This site poses two chemical problems at once. One part of the target is a strand with an exposed edge, whose backbone can pair with a strand from a binder, and around it greasy side chains sit close to positively charged lysines. The other part is a set of helices that offers small hydrophobic side chains beside polar ones. A binder has to satisfy both surfaces with one rigid body.

The target is a protein phosphatase from Eubacteriales, an enzyme that removes phosphate groups from proteins; the sequence may be one domain of it. The binder is a 76-residue minibinder.

Target sequence: MLKAYGKTDRGKVRVNNQDSFAIKSLSDTALLIVVCDGMGGEKGGNIASRNAVNIITQHISSNYREDYDQNSIRNMMLSAVSVANALVFEMAKKDETLAGMGTTLVACVVRNNLAHIVHAGDSRAYLVKGSEIYRMTRDHSVVQMLIENGELTEAEAAVHPKKHYITRALGVDSTLDAEYNEIVFTEGQILLICTDGLTNHVEEGTLLQTLLQTAADEVPQRLIDLANAHGGADNITAVVLCNR

Starting binder: NMTPEEKKARAEIAFKKYKKALKEPGKSAEAMRYIAEAFLLTRDPKYLDYIAELLERMDTSNIANPDRFSLSVELN

Here is the predicted structure of the unmutated complex.
């Protein structure tokens, strides 16, 4: 039994909310979550994230069939991302005020004890399994690339001047190399999909404690309250998915 | 493996199906499938204009939240 609860909040500092998300039932047993963190100025970021959420949601809802196998789900999700990337890219080409707009993406289709995840950027998916939390996405960021090259530690990355620079985003180039993964998602497990407005303020240990100790429908607000209590510097989005 | 000419021909068929679906009430999802197919086959930007127009017709502008927004979905 799948239950998902999501919330977005502007935060304490930003003048508008450039995060966008959707939760959609694809069938009685399948669920779609899409989370986008928009960028590229006050106007462009909102347009990029809203359009990405809209087209990905509509494409997947329109193409989804209950008899799809795993490869068909993967291809459907990658096609949705490709259409969304092209749409946002073309919008930016046609309007100078939107130049450079783009968005991060985490999209997740959950069915048959699998979470199908496609992502680009530094929005994240976490899995809570038993009493442990696992980061299921790797950030597409300058600091993550430097960590993987052996040039930075995790501690150095957390305070690095370029810690907010991402290396992949939807809508910035004519093509997008989105990263696709599948994870086992069974009864009793929790999936958290969120933007960096949460994770920049709330450590993984606190995420885990909150996810284990708070009623699922209250989790998104509790996480937003924690981020805002620590400054609320950015837009904050959290979607929690329970398999019970 | 399709040639560029085959892809273009299939895209024109998909575009005709898109236009037919637009004329029928309740066929917006079908229309979305056809126009997205035409784009993915050809990468011709003209199809992106039709996708944008269809999204406006589907009245999906309320998915994003300007400041605060919440959703919940529970499957039984």
């Amino acid at each position: 039994m799948l239950k998902a609860y999501g919330k977005t909040d502007r935060g304490k500092v930003r003048v508008n909310n450039q995060d966008s998300f959707a939760i959609k039932s694809l069938s009685d047993t399948a669920l779609l979550i899409v989370v986008c963190d928009g960028m590229g100025g006050e106007k462009g970021g909102n347009i990029a994230s809203r359009n990405a959420v809209n087209i990905i949601t509509q494409h997947i809802s329109s193409n989804y069939r209950e008899d799809y196998d795993q490869n068909s789900i993967r291809n459907m999700m990658l096609s949705a991302v490709s259409v969304a990337n092209a749409l946002v890219f073309e919008m930016a080409k046609k309007d100078e005020t939107l130049a450079g707009m783009g968005t991060t993406l985490v999209a997740c289709v959950v069915r048959n004890n699998l979470a199908h995840i496609v992502h680009a950027g530094d929005s994240r998916a976490y899995l809570v399994k038993g009493s442990e939390i696992y980061r299921m996405t790797r950030d597409h960021s300058v600091v993550q690339m430097l960590i993987e090259n052996g040039e930075l530690t995790e501690a150095e990355a957390a305070v690095h001047p370029k810690k907010h620079y991402i290396t992949r985003a939807l809508g910035v180039d004519s093509t997008l190399d989105a990263e696709y993964n599948e994870i086992v998602f069974t009864e009793g497990q929790i999936l958290l999909i969120c933007t960096d407005g949460l994770t920049n303020h709330v450590e993984e240990g606190t995420l885990l404690q909150t996810l284990l100790q708070t009623a699922a429908d209250e989790v998104p607000q509790r996480l937003i309250d924690l981020a805002n209590a620590h400054g609320g510097a950015d837009n904050i989005t959290a979607v929690v998915l329970c398999n019970r | 493996n399709m040639t560029p000419e085959e892809k273009k021909a299939r895209a024109e068929i998909a575009f005709k199906k898109y236009k037919k679906a637009l004329k029928e009430p309740g066929k917006s999802a079908e229309a979305m499938r056809y126009i997205a197919e035409a784009f993915l086959l050809t990468r011709d930007p003209k199809y992106l204009d039709y996708i944008a127009e269809l999204l406006e017709r589907m009245d999906t502008s309320n998915i994003a939240n300007p400041d605060r927004f919440s959703l919940s979905v529970e499957l039984n």

Everything here is computed, not measured: the structures are models, and each ranking reflects how favorably a structure predictor judges that variant's interface.

In the starting model, binder residues 69 to 75 run along the target's first strand, and the backbones of Phe69, Leu71, Val73 and Leu75 pair with target Thr8, Gly6, Ala4 and Leu2. Binder helices 2 and 3 cover the target's helices: Phe39, Leu40 and Leu48 lie near target Val83, Ala86 and Leu87, while Leu55 rests on target Ile55 and Gln58. Each round below alters the reference, the best design so far.

## Round 1: Phe69 to Trp, Leu75 to Ala

Both replacements sit at the ends of the binder's pairing segment. Phe69 packs against target Phe21. Leu75 reaches into a pocket formed by target Leu2, Ser25, Asp28, Thr29, Ala30 and Leu31.

The pair ranks better than the starting design, a plain predicted gain, and becomes the reference. Both backbone pairings survive, but Trp69 no longer packs on Phe21, and Ala75 touches only Leu31. Elsewhere, binder Asn62 now packs on target Lys24, and binder Asp67 loses its salt bridge with target Arg10. The listed contacts do not explain the gain, and the round cannot say which replacement earns it.

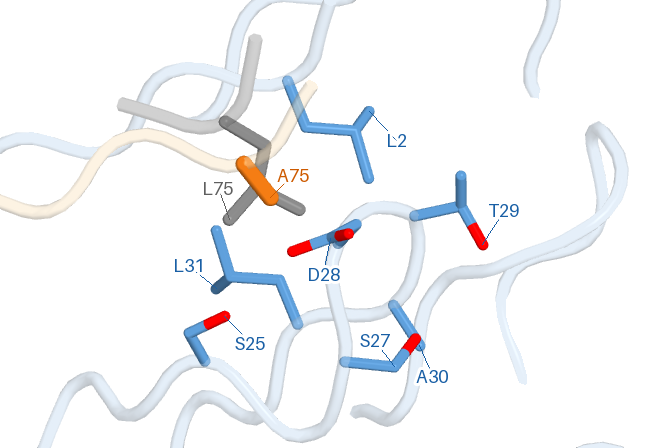
Leu75 to Ala, with the old side chain in gray, the new one in orange, and target residues including Leu2, Asp28 and Leu31 in blue. Only one of the repeated predictions is pictured each time, with dashes for its possible hydrogen bonds; some don't hold up in repeat predictions, and the text doesn't count them.

## Round 2: Asn62 to Asp

Asn62 lies in the loop before the binder's strand. Its backbone pairs with that of target Ile23, and its side chain packs on target Lys24. The replacement is close in size but carries a negative charge.

It ranks worse, so Asn62 stays. Yet the model shows Asp62 keeping both contacts and adding a salt bridge with Lys24. An extra charge pair looks helpful on paper; nothing in the contacts accounts for the predicted loss.

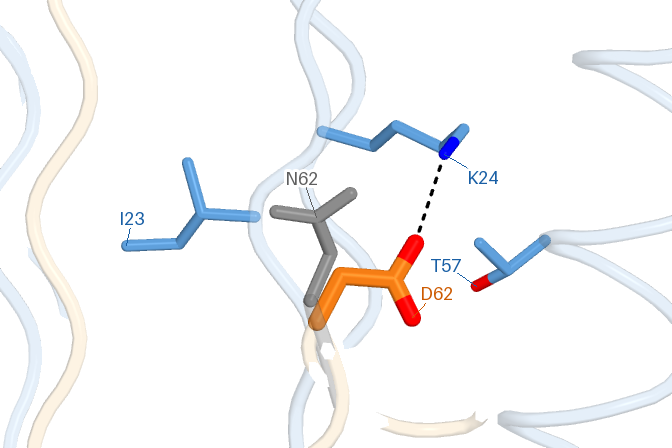
Asn62 to Asp, shown with target residues Ile23, Lys24 and Thr57.

## Round 3: Asp49 to Ser, Leu55 to Phe

Both residues are on binder helix 3. Asp49 forms a salt bridge with target Lys94, and Leu55 packs on target Asn54, Ile55 and Gln58.

Together they bring a large predicted loss, and the reference is unchanged. The model no longer places the binder dependably, so there are no new contacts to interpret. Serine has no charge with which to answer Lys94, which may contribute, but the two replacements are not separated.

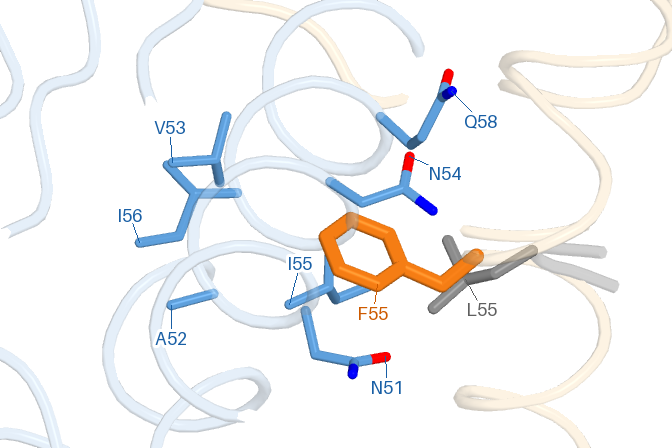
Leu55 to Phe, laid onto the earlier design's pose, near target residues Asn54, Ile55 and Gln58.

## Round 4: Ile63 to Tyr, Glu74 to Tyr

Ile63, in the loop before the strand, packs on target Ala22, Val53 and Asn54. Glu74, on the strand, packs on target Lys3. Each becomes a large aromatic residue.

The double variant ranks far worse and is set aside. Here too the predicted complex is too uncertain to yield trustworthy contacts. Tyrosine is bulkier than isoleucine and lacks glutamate's charge, so either change could plausibly hurt; the round does not tell them apart.

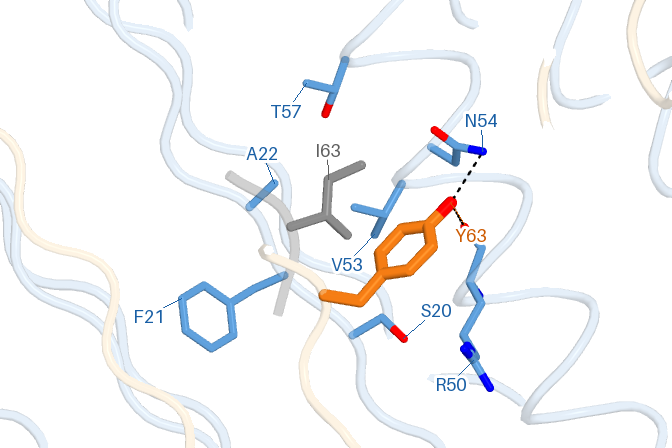
Ile63 to Tyr, shown with target residues Phe21, Ala22, Val53 and Asn54.

## Round 5: Val73 to Met

Val73 sits mid-strand. Its backbone pairs with target Ala4, and its side chain packs on target Ile23 and Ser25. Methionine is longer and still hydrophobic.

The result is level with the reference, which therefore keeps Val73. Met73 retains the backbone pairing and the old packing, and also reaches Lys24 and Leu31. A likely reading is that the spot accepts either greasy side chain, with no predicted benefit from the wider reach.

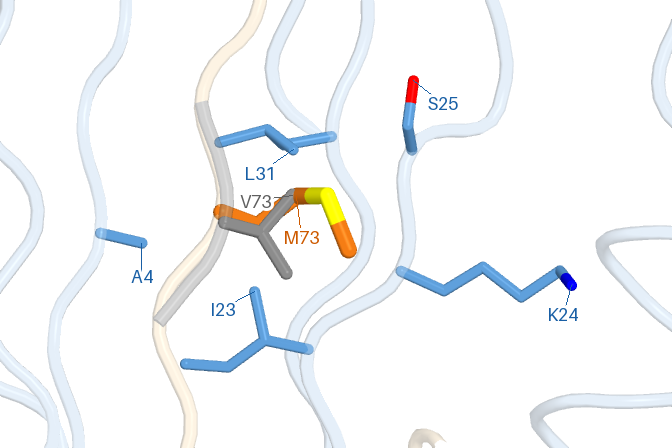
Val73 to Met, shown with target residues Ala4, Ile23, Lys24, Ser25 and Leu31.

## Round 6: Leu40 to Ile, Ala75 to Leu

Leu40, on binder helix 2, packs on target Val83. Ala75 pairs through its backbone with target Leu2 and packs only on Leu31; this replacement restores the starting design's leucine there.

Now the predicted gain is large, and the pair is carried forward. Ile40 still packs on Val83. Leu75 regains the full pocket of Leu2, Ser25, Asp28, Thr29, Ala30 and Leu31, while Glu74 adds packing on target Tyr5. The larger greasy side chain at position 75 probably helps by filling that pocket, though Ile40 arrives with it and may share the credit.

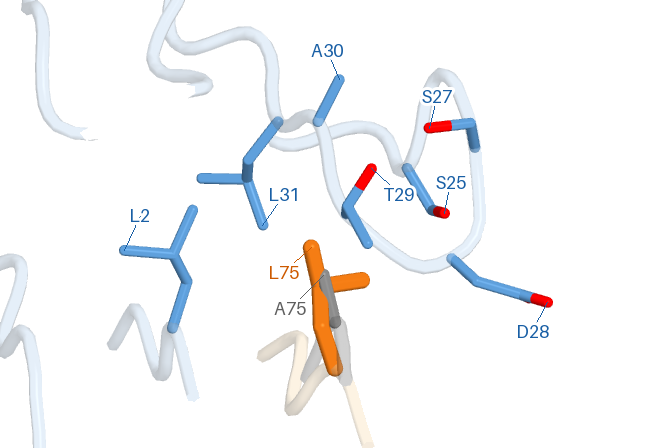
Ala75 to Leu, shown with target residues Leu2, Asp28, Thr29, Ala30 and Leu31.

## Round 7: Val73 to Thr, Asn76 to Leu

Val73 pairs with target Ala4 and packs on target Ile23 and Leu31. Asn76, the last residue, only grazes target Met1 and Asp28.

This pair ranks far worse, and the reference stands. The binder's placement becomes unreliable in the model, leaving no contacts to compare. Threonine puts a polar group where valine met hydrophobic side chains, a possible cause, but Leu76 is changed at the same time.

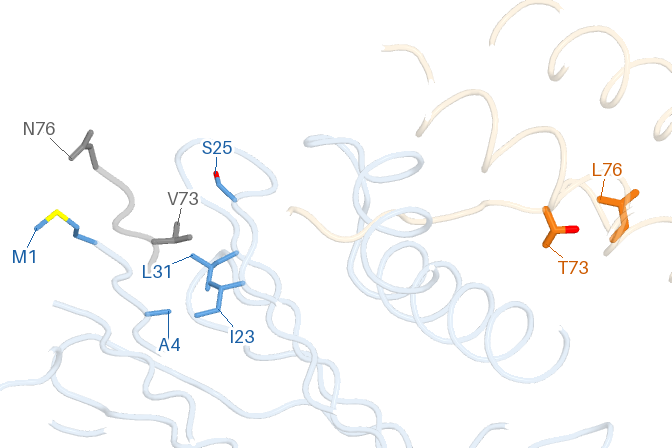
Val73 to Thr and Asn76 to Leu, laid onto the earlier design's pose, near target residues Met1, Ala4, Ile23 and Leu31.

## Round 8: Glu74 to Gln

Glu74 packs on target Lys3 and Tyr5 and hydrogen-bonds to Tyr5. Glutamine has nearly the same size and shape but no charge.

For so small a change, the predicted loss is large, and Glu74 remains. Gln74 packs on Met1 and Lys3 but gives up both contacts with Tyr5. The negative charge probably matters beside positively charged Lys3, and this time no second replacement clouds the comparison.

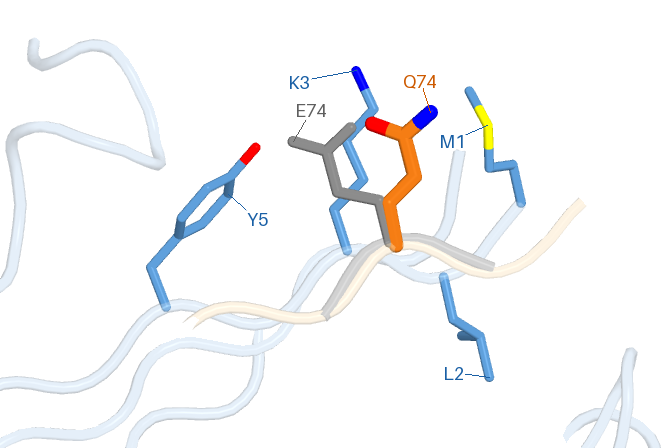
Glu74 to Gln, shown with target residues Met1, Lys3 and Tyr5.

## Round 9: Trp69 to Lys

Trp69 pairs with target Thr8 through its backbone, and its side chain has no listed contact. The replacement exchanges a broad aromatic ring for a flexible, positively charged chain.

Lys69 ranks better and joins the reference. Its contact is the same backbone pairing with Thr8, so the contact list offers no reason for the predicted gain.

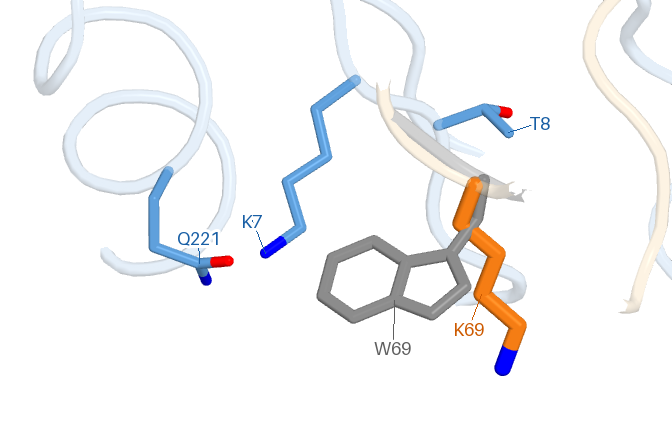
Trp69 to Lys, shown with target residues Lys7, Thr8 and Gln221.

## Round 10: Thr60 to Asp, Ser70 to Trp

Thr60, in a loop, lies at the fringe of target Asn54 and Gln58. Ser70, on the strand, packs on target Lys7.

The two together rank far worse, and neither is kept. The model nevertheless adds contacts: Asp60 forms a salt bridge with target Arg50, and Trp70 packs on Tyr5, Lys7 and Pro220. More contacts do not mean a better prediction here, and the list does not reveal what goes wrong.

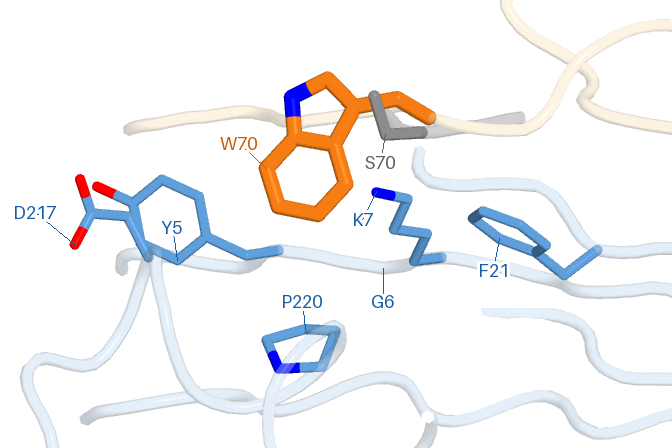
Ser70 to Trp, shown with target residues Tyr5, Lys7 and Pro220.

## Round 11: Ala29 to Ile, Leu48 to Phe

Ala29, on helix 2, packs on target Ser62. Leu48, on helix 3, packs on target Ala86, Leu87 and Glu90. Both replacements are larger and hydrophobic.

A large predicted loss follows, and both original residues stay. No dependable arrangement emerges from the model. Added bulk between closely packed helices is a reasonable suspect, at one position or both.

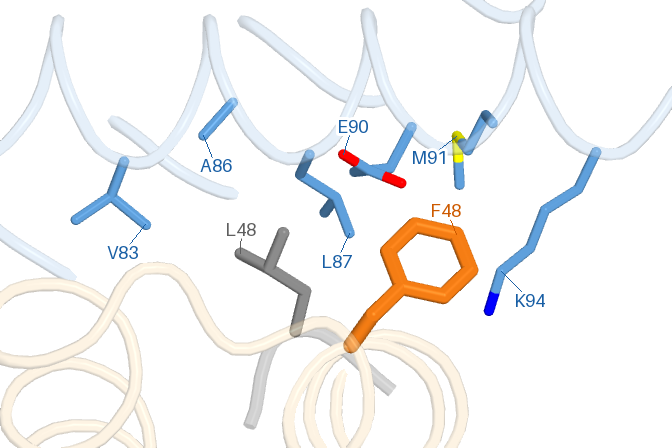
Leu48 to Phe, shown with target residues Val83, Ala86, Leu87 and Glu90.

## Round 12: Lys69 to Gln, Leu71 to Asn

Lys69 pairs with target Thr8 through its backbone. Leu71 pairs with target Gly6 and packs on target Phe21, Ala22 and Ile23.

The variant ranks far worse than the reference, which is retained. Both backbone pairings persist, and the Asn71 side chain hydrogen-bonds to the backbone of Ile23, but its packing shrinks to Phe21. Polar asparagine probably suits this greasy patch less well than leucine; how much Gln69 adds to the loss is unknown.

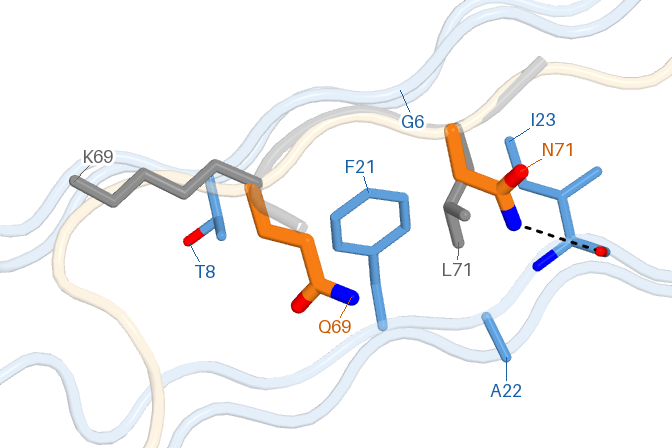
Leu71 to Asn and Lys69 to Gln, shown with target residues Gly6, Thr8, Phe21, Ala22 and Ile23.

## Round 13: Lys69 to Glu, Leu75 to Lys

Lys69 again contributes its backbone pairing with target Thr8. Leu75 fills the pocket lined by target Leu2, Ser25, Asp28, Thr29, Ala30 and Leu31. One replacement reverses a charge; the other introduces one.

Again the predicted loss is large, and nothing carries forward. The model gives no trustworthy pose. A charged lysine is likely a poor substitute for leucine in a largely hydrophobic pocket, but Glu69 may also contribute.

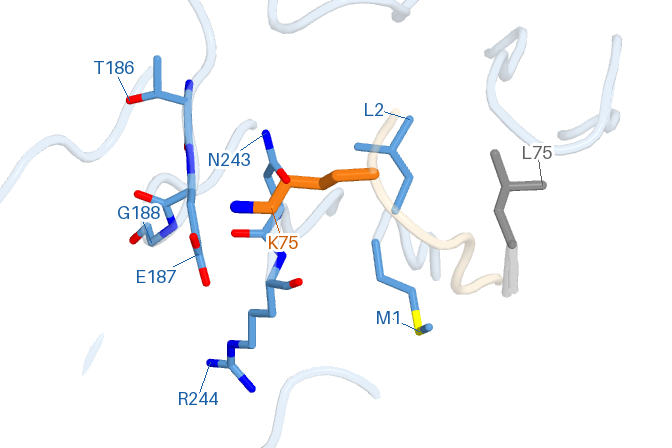
Leu75 to Lys, laid onto the earlier design's pose, near target residues Met1, Leu2, Glu187 and Arg244.

## Round 14: Ala36 to Val, Leu55 to Met

Ala36, on helix 2, just reaches target His59. Leu55, on helix 3, packs on target Asn54, Ile55 and Gln58.

This pair ranks worse, a plain loss rather than a large one, and the reference holds. Val36 now packs on His59, while Met55 trades Gln58 for Leu87. These modest shifts do not explain the outcome.

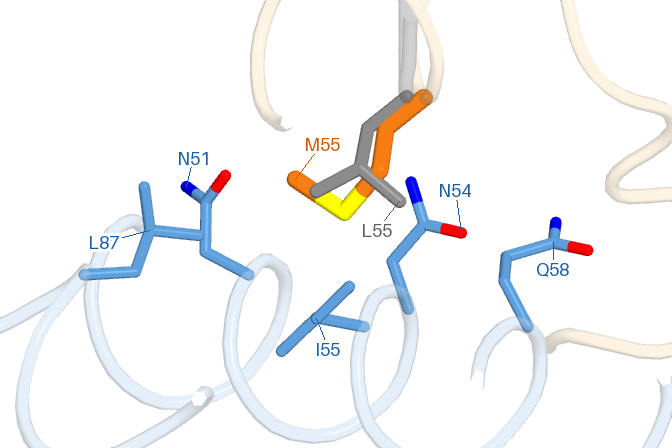
Leu55 to Met, shown with target residues Asn54, Ile55, Gln58 and Leu87.

## Round 15: Glu74 to Met

Glu74 packs on target Lys3 and Tyr5 and hydrogen-bonds to Tyr5. Methionine is similar in length but uncharged and hydrophobic.

It ranks worse, so Glu74 stays in place. Met74 still packs on Lys3 but loses Tyr5 altogether. As with glutamine, the missing negative charge is a likely reason.

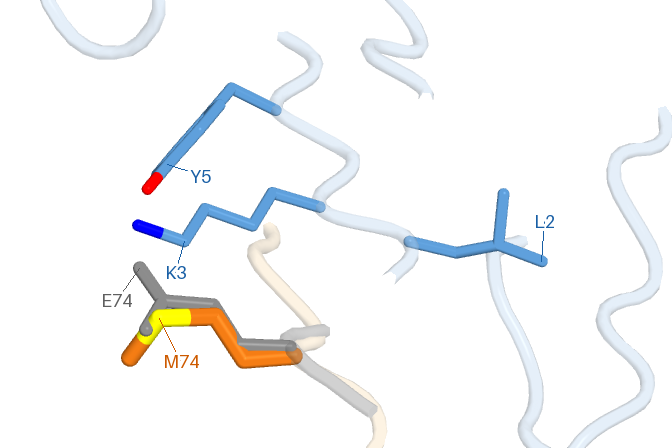
Glu74 to Met, shown with target residues Leu2, Lys3 and Tyr5.

## The best design

The overall best is the design from round 9, predicted to rank far better than the start. With Leu75 restored, it differs from the starting sequence at just two positions: Ile40 and Lys69.

Final binder: NMTPEEKKARAEIAFKKYKKALKEPGKSAEAMRYIAEAFILTRDPKYLDYIAELLERMDTSNIANPDRKSLSVELN

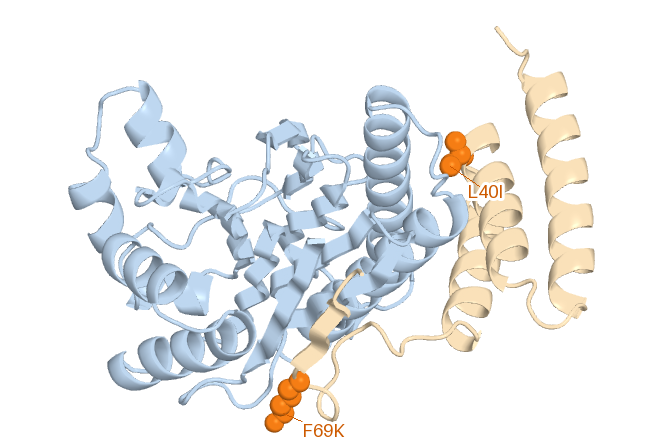
The whole final complex, with the target in pale blue, the binder in pale orange, and side chains that differ from the start as orange spheres.

## What this target wants from a binder

The predictions favor a binder strand that pairs with target residues Leu2 to Thr8 and carries a different kind of side chain at each position. Position 74 has the clearest need: glutamate, near target Lys3 and Tyr5. Glutamine and methionine each rank worse alone, and tyrosine fails in a pair.

Hydrophobic side chains suit positions 71, 73 and 75. Leucine is favored at 71 and 75, although the tests there are all paired, and alanine at 75 once appears in a winning pair. Position 73 takes valine or methionine equally well. At 69, lysine outranks tryptophan directly, for reasons the contacts leave open.

On the helices, the predictions favor keeping Leu48 and Leu55 against the target's hydrophobic side chains, Ala29 near Ser62, and Asp49 opposite Lys94. Ile40 belongs to the best design, but its own effect is never isolated. In the loop, Asn62 is preferred to aspartate, and Ile63 is the safer choice over tyrosine.

What to avoid, with due doubt where changes came together, is neutralizing Glu74, placing polar or charged groups in the greasy patches, and adding bulk at the helix contacts. Nor should a new salt bridge or a longer contact list be taken as proof of improvement: rounds 2 and 10 gain contacts and still rank worse.